Designing a minibinder against CheW

The target is the CheW protein from Betaproteobacteria: MKLAVAFSLAEQRFALPVQWVEQVVRAVAVTPLPKAPPVVRGIIDFRGEVVPVMDIRQRLDLPSRPMALSDQIIIARASGRHIAFCVEAIIGVVEWDGADFVATNTIVSGVEFLDGVVRNQEGMILVYDPDAFFLPAEQLMLDQAMGQDHVHG

The starting design is an 88-residue minibinder: MTEEEKEKLAEKAVEILKEYAKENPEEIKSLEVERVVVDDELYDGVRPVYIFAIINGEHKLVRISLYNEDGDNYTVNDVAIYDVDQLR

Backbone model:
Amino acid sequence: MKLAVAFSLAEQRFALPVQWVEQVVRAVAVTPLPKAPPVVRGIIDFRGEVVPVMDIRQRLDLPSRPMALSDQIIIARASGRHIAFCVEAIIGVVEWDGADFVATNTIVSGVEFLDGVVRNQEGMILVYDPDAFFLPAEQLMLDQAMGQDHVHG
Amino acid sequence: MTEEEKEKLAEKAVEILKEYAKENPEEIKSLEVERVVVDDELYDGVRPVYIFAIINGEHKLVRISLYNEDGDNYTVNDVAIYDVDQLR
Repeated sequence: MKLAVAFSLAEQRFALPVQWVEQVVRAVAVTPLPKAPPVVRGIIDFRGEVVPVMDIRQRLDLPSRPMALSDQIIIARASGRHIAFCVEAIIGVVEWDGADFVATNTIVSGVEFLDGVVRNQEGMILVYDPDAFFLPAEQLMLDQAMGQDHVHG
Repeated sequence: MTEEEKEKLAEKAVEILKEYAKENPEEIKSLEVERVVVDDELYDGVRPVYIFAIINGEHKLVRISLYNEDGDNYTVNDVAIYDVDQLR
């Protein structure tokens, strides 16, 4: 049995497994980060930690738009670090078991960010694994832009 | 996990939430547990247990994270309350 936080972007429904969700907060100003990979909008401060803000619209092939004050920010854990991204609205928690879930590897190759799909009476909810938002090469570029070295503990 | 193990964890998680509410009466004035979901997987040695609850008249999701120290004993790792409700 799995749970995910469902959210909306561009009138579509997406979800992130709850075990990877650290917090949901109202939108705050994002500080641009020079030399960051294109997927990174910038950085925010979360409880004294610098957290990259991902451009999830670009990653999902959705129309670009500026962040609005009405947006919410999901802070999640991906690849051993916190990341953040803006969503238009938090819809609620969706629940499924293996029978209600269609894994991406049985749908279409090249959908590298989609973990699978949950179908309910209102339609489809696209479930994403936050690890897929952040490619290894992009993690390295971000580490270099932040002055971090991935070889030390 | 067996269904019996999940039920035991669910009961422990609810007890933890009730104790938390008793220790925080100004934050939690009323508590009604709606249902409990035990995650089948461990994350870094921790098992999340999710509680859909009504806290102060509002629907919330609670995550109780438990360490399994020796197979039968669990200790509280974390308690988190999310201002989100189940999707209808």

The site combines a hydrophobic patch on the target's strands (Leu3, Val5, Val24, Val93), a short helix (Val18, Gln19, Trp20) and charged residues such as Lys2, Glu22 and Glu95. The binder presents a four-stranded sheet and its loops to this surface. All structures and binding outcomes here are computer predictions, not measurements. Each variant mutates the binder and is compared with the baseline, the best design so far.

Variant 1. Tyr43→Asp and Leu61→Ala are made together. Tyr43, in a loop, hydrogen-bonds to target Lys2 and Gln19 and rests against Gln19 and Trp20, while Leu61, on strand 3, contacts target Leu3, Val18 and Val93. The pair leaves the binder's predicted hold far looser, and the baseline stays. No reliable bound arrangement emerges. Both mutations strip away nonpolar surface, a plausible cause, but their effects cannot be separated.

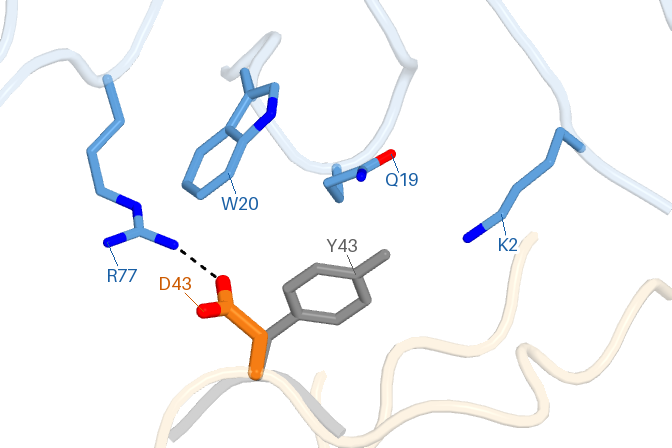
Tyr43→Asp near target Lys2, Gln19, Trp20 and Arg77, with the old side chain gray, the new one orange and target residues blue. Each close-up shows one of several predicted models, with close polar atoms joined by dashes; the description keeps to bonds found in a majority of the models.

Variant 2. Ala80→Leu lengthens a strand 4 residue that has no consistent contact with the target. Predicted affinity improves, and this becomes the baseline. Leu80 now lies against target Glu22. Even a charged residue has a nonpolar stem, and leucine probably reaches surface that alanine is too short to cover.

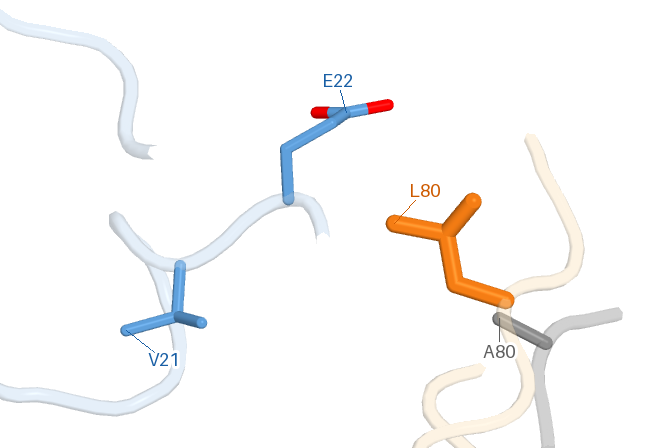
Ala80→Leu beside target Val21 and Glu22.

Variant 3. Pro48→Arg on strand 2 comes with Asp78→Ile on strand 4. Pro48 only grazes target Gln19, and Asp78 makes no lasting contact. In a word, the prediction is better, and both mutations are carried forward. Arg48 hydrogen-bonds to the backbone of target Gln19, and Ile78 brushes target Gln23. The binder also shifts: its Asn77 bonds to the Glu22 backbone, its Val79 pairs backbone to backbone with Val24, and its Leu80 reaches Val24. In exchange, binder Asp39 loses its salt bridge to target Lys2, and Tyr43 loses its hydrogen bonds. Closer docking of strand 4 may explain the gain, though neither mutation can be credited alone.

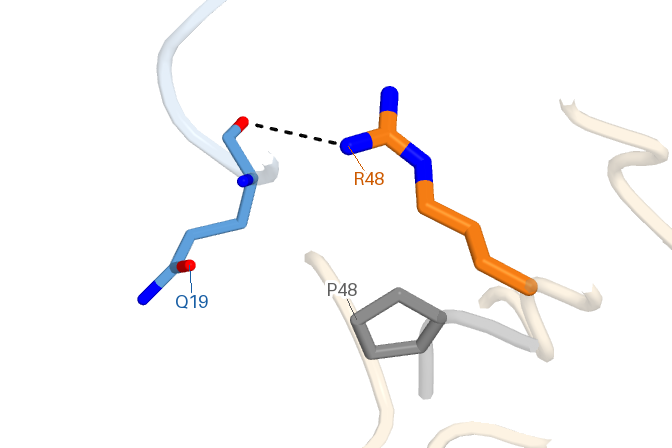
Pro48→Arg next to target Gln19.

Variant 4. Leu80→Phe enlarges a side chain that now sits among target Val5, Val24 and Val93. The computed result is a large regression, so leucine stays. Phe80 keeps Val5 and Val93 but loses Val24, and binder Phe52 comes away from target Leu3. Together with the alanine comparison, this suggests that fit matters as much as hydrophobicity: a flat, rigid ring seems to suit this spot less well than a branched chain.

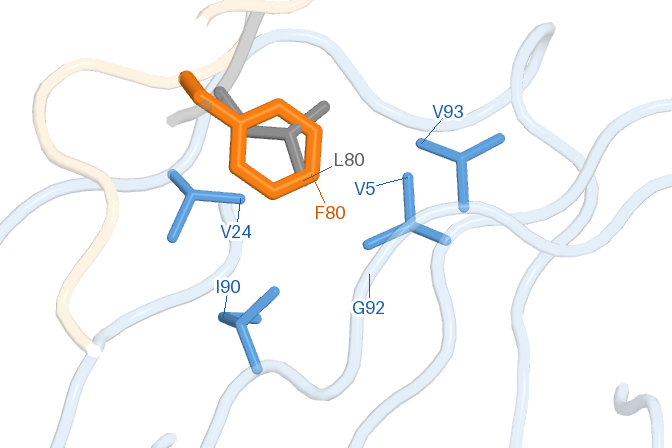
Leu80→Phe among target Val5, Val24, Ile90, Gly92 and Val93.

Variant 5. Lys60→Val replaces a strand 3 residue with no persistent target contact. I read the prediction as a gain for binding, and this becomes the baseline. Val60 does not engage the target either, although binder Tyr82 gains contact with target Gly92. Valine favors strands and might steady the sheet, but the contacts do not establish a cause.

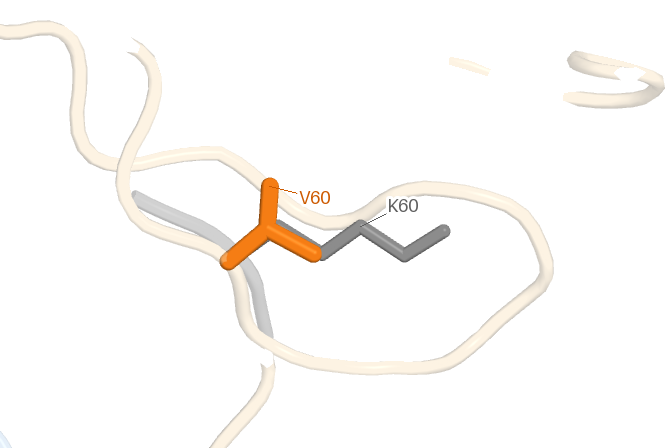
Lys60→Val, with no target residue close enough to draw.

Variant 6. Ile81→Glu on strand 4 is paired with Gln86→Gly in the following loop. Neither original residue contacts the target consistently. The modelled hold stays about as it was, and neither mutation is kept. Glu81 skims target Ile90, and Gly86 skims target Ile91 and Glu122. Such glancing contacts probably bury too little surface to matter.

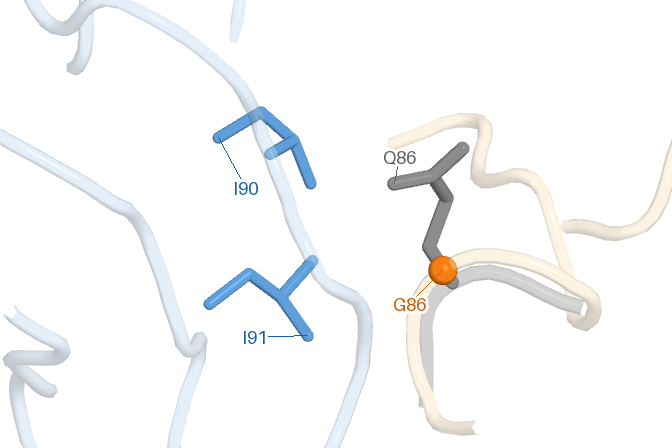
Gln86→Gly near target Ile90 and Ile91.

Variant 7. Asn73→Glu puts a negative charge at a loop position that does not engage the target. Predicted affinity holds steady, and the baseline is unchanged. Glu73 finds no partner on the target, so its charge presumably faces solvent.

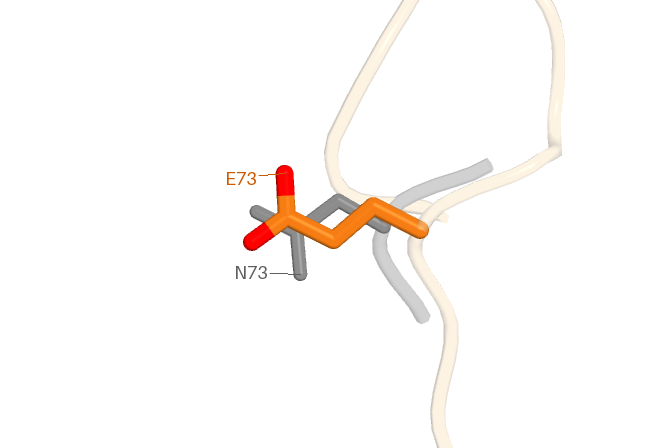
Asn73→Glu, with no target residue near enough to show.

Variant 8. Asn68→Asp swaps an amide for a similarly sized acid at another loop position without regular target contact. The prediction is best summed up as neutral, and Asn68 stays. Asp68 also remains clear of the target, which likely explains the indifference.

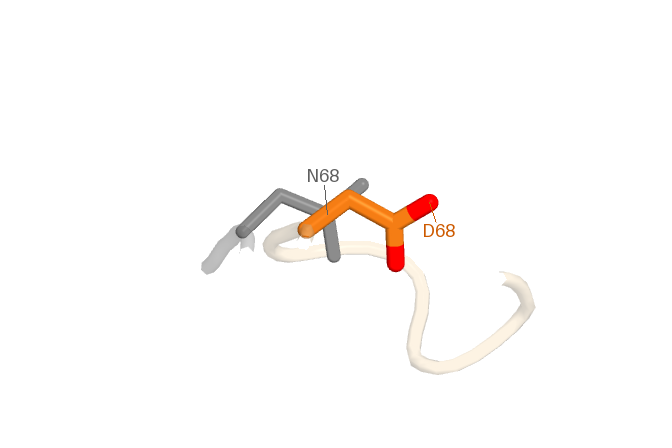
Asn68→Asp, with no target residue within drawing range.

Variant 9. Val79→Tyr comes with Arg88→Tyr. Val79 makes the backbone pairing between strand 4 and target Val24, while the terminal Arg88 only brushes target Glu122. The model shows a steep regression, and both are discarded. The binder shifts, and Tyr79 trades the Val24 pairing for a hydrogen bond to the backbone of target Val21 and side-chain contact with Val21, Glu22 and Gln23. Tyr88 has no stable contact. Binder Ile81 gains target Gly92, but Leu80 loses Val5, Val24 and Val93. The new contacts apparently cannot make up for displacing strand 4, though the blame cannot be assigned to one tyrosine.

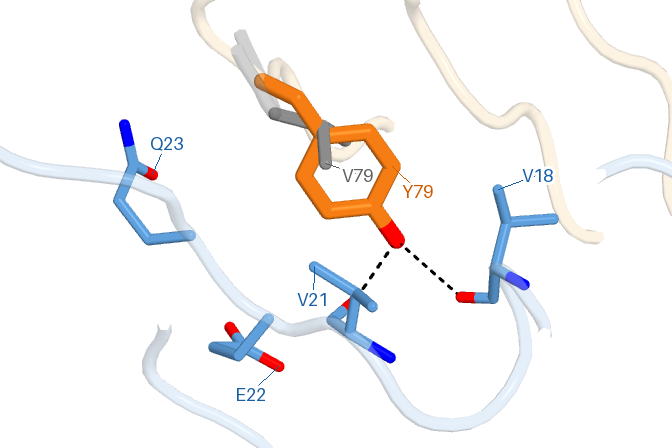
Val79→Tyr beside target Val18, Val21, Glu22 and Gln23.

Variant 10. Gln86→Gly is now made alone, removing a loop side chain with no settled target contact. As I see it, this is a non-event for predicted binding, and it is not kept. Gly86 grazes target Ile91, binder Leu87 gains target Val94, and binder Arg63 loses its hydrogen bond to the backbone of target Glu22. These changes may offset one another or simply be minor.

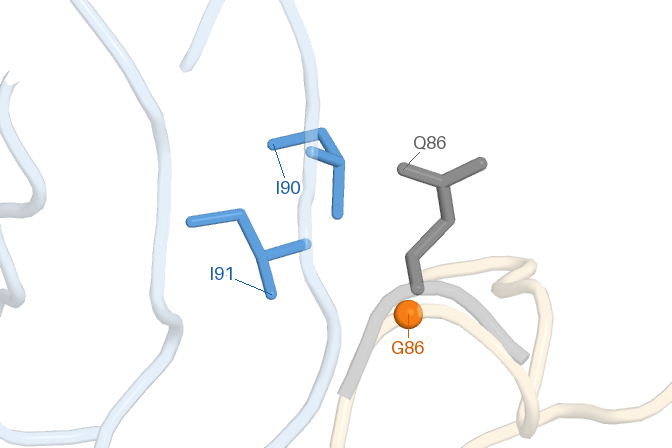
Gln86→Gly on its own, near target Ile90 and Ile91.

Variant 11. Phe52→Met is combined with Leu61→Arg. Phe52, on strand 2, covers target Leu3 and Val93, and Leu61 also leans on Val93. The predicted grip becomes far looser, and the baseline stands. The model finds no dependable way to dock this variant. Placing a charge against a hydrophobic patch is likely costly, and losing the aromatic ring may add to that. Both variants that replace Leu61 fare badly, but each carries a second mutation.

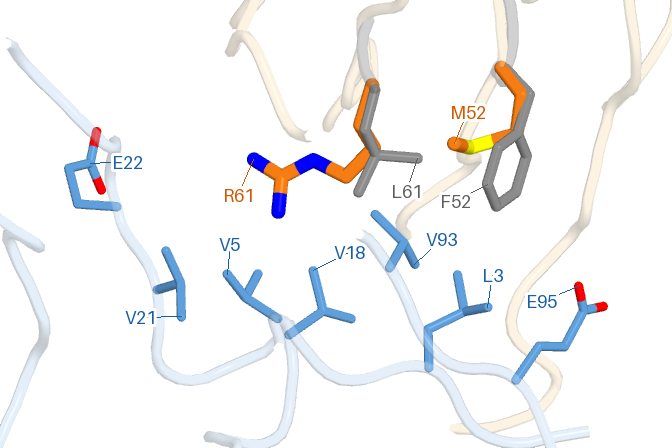
Phe52→Met and Leu61→Arg laid onto the earlier design's pose, near target Leu3, Val5, Val18, Val21, Glu22, Val93 and Glu95.

Variant 12. Glu41→Leu accompanies Phe52→Glu. Glu41, in a loop, forms a salt bridge with target Lys2, and Phe52 contacts target Leu3 and Val93. Predicted affinity declines, so neither is adopted. Leu41 makes no lasting contact, and Glu52 keeps only Val93. Binder Tyr50 loses target Leu3 and Leu80 loses Val93, although Val37 gains target Met1 and the backbones of Ile78 and Val79 bond to target Gln23. The lost salt bridge, the acid on a nonpolar patch, or both could be responsible.

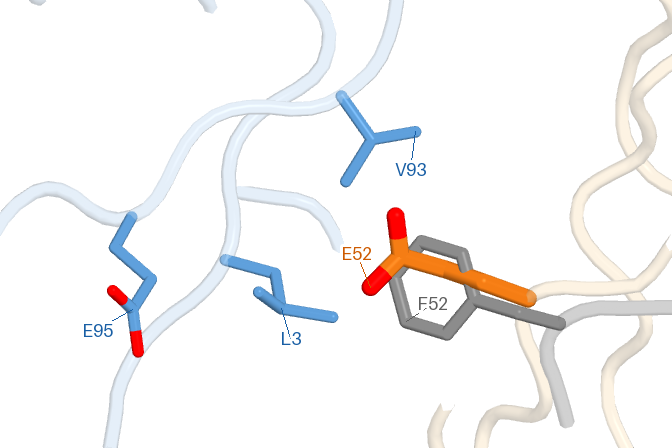
Phe52→Glu near target Leu3, Val93 and Glu95.

Variant 13. Tyr50→Leu changes a strand 2 residue lying against target Leu3 and Val18. The one-word verdict on predicted binding is neutral, and tyrosine stays. Leu50 keeps Val18 but gives up Leu3. A smaller hydrophobic side chain seems sufficient here, perhaps because binder Val37 and Phe52 still cover Leu3.

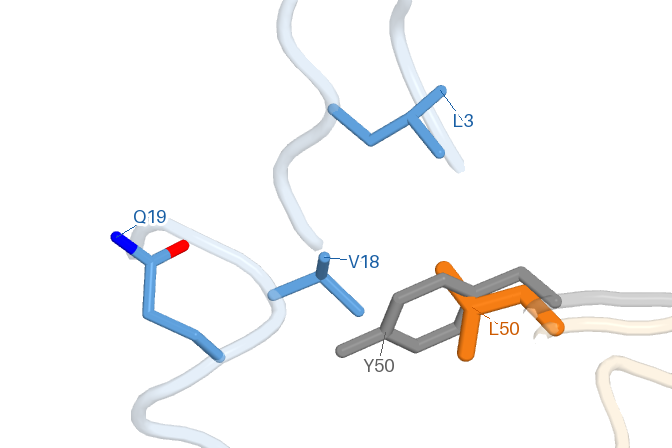
Tyr50→Leu beside target Leu3, Val18 and Gln19.

Variant 14. Arg48→Glu is made with Phe52→Trp. Arg48 hydrogen-bonds to the backbone of target Gln19, and Phe52 spans target Leu3 and Val93. The computed outcome is a regression, and the baseline remains. Glu48 forms a salt bridge with target Arg77, but binder Arg63 now sits near that same positive charge. Trp52 keeps Leu3 and loses Val93, while binder Val37 and Tyr43 lose target Leu3 and Trp20, respectively. Repulsion and poorer packing may outweigh the salt bridge, and either mutation could contribute.

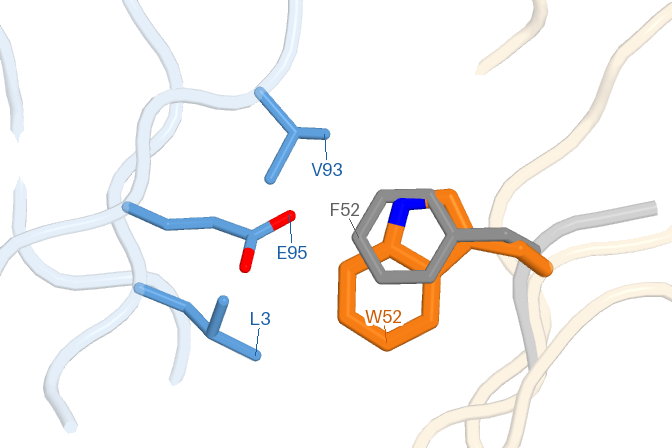
Phe52→Trp near target Leu3, Val93 and Glu95.

Variant 15. Val37→Asn makes a strand 1 residue that touches target Leu3 polar. To my eye, the prediction shows no real gain or loss, and valine is retained. Asn37 still touches Leu3, suggesting that this position tolerates a small polar group. Binder Arg63 loses its salt bridge and hydrogen bond to target Glu22 at no evident cost.

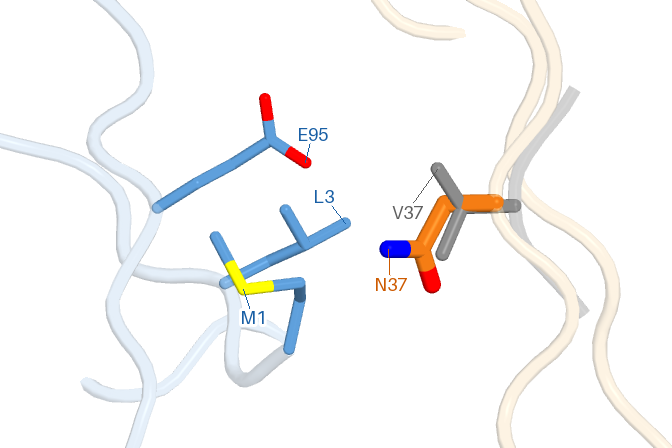
Val37→Asn near target Met1, Leu3 and Glu95.

Variant 16. Arg48→His replaces the side chain that bonds to the backbone of target Gln19. The predicted hold is left much as it was, and arginine stays. His48 has no consistent target contact, binder Tyr43 loses target Trp20, and Arg63 loses its hydrogen bond to the Glu22 backbone. Arginine's own hydrogen bond therefore looks dispensable and is unlikely to explain the gain in variant 3 by itself.

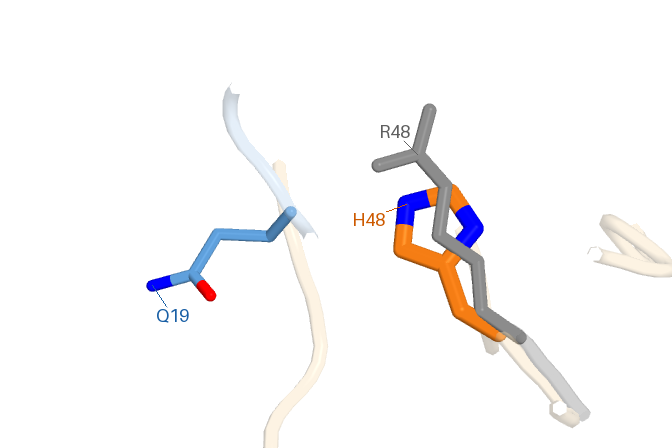
Arg48→His next to target Gln19.

The best design is variant 5, which carries Pro48→Arg, Lys60→Val, Asp78→Ile and Ala80→Leu. It is predicted to bind far better than the starting design, and its interface is modelled with confidence.

Its sequence is: MTEEEKEKLAEKAVEILKEYAKENPEEIKSLEVERVVVDDELYDGVRRVYIFAIINGEHVLVRISLYNEDGDNYTVNIVLIYDVDQLR

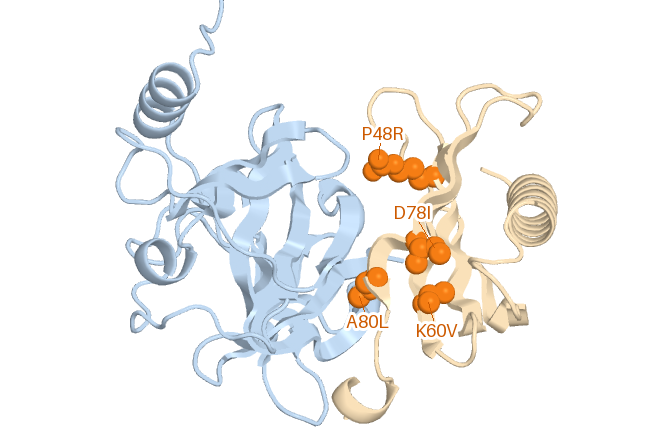
The final complex, with the target pale blue, the binder pale orange and side chains that differ from the start shown as orange spheres.

For this target, the predictions favor well-fitted hydrophobic cover of Leu3, Val5, Val24 and Val93, alongside backbone pairing with Val24. On the binder, position 80 has the clearest preference: leucine beats both alanine and phenylalanine. Phe52, Leu61 and Val79 also look worth keeping, as do Tyr43 against target Gln19 and Trp20 and Glu41 opposite target Lys2, though all were changed only in paired mutations. Arg48 and Ile78 help as a pair, and valine is preferred to lysine at position 60 despite making no steady target contact.

There is latitude for leucine at binder position 50, asparagine at 37, histidine at 48 and the loop changes tried at 68, 73 and 86. The predictions argue against charges on the hydrophobic patch, larger rings at 52 or 80, and changes that pull strand 4 away from target Val24, even when they bring new contacts elsewhere.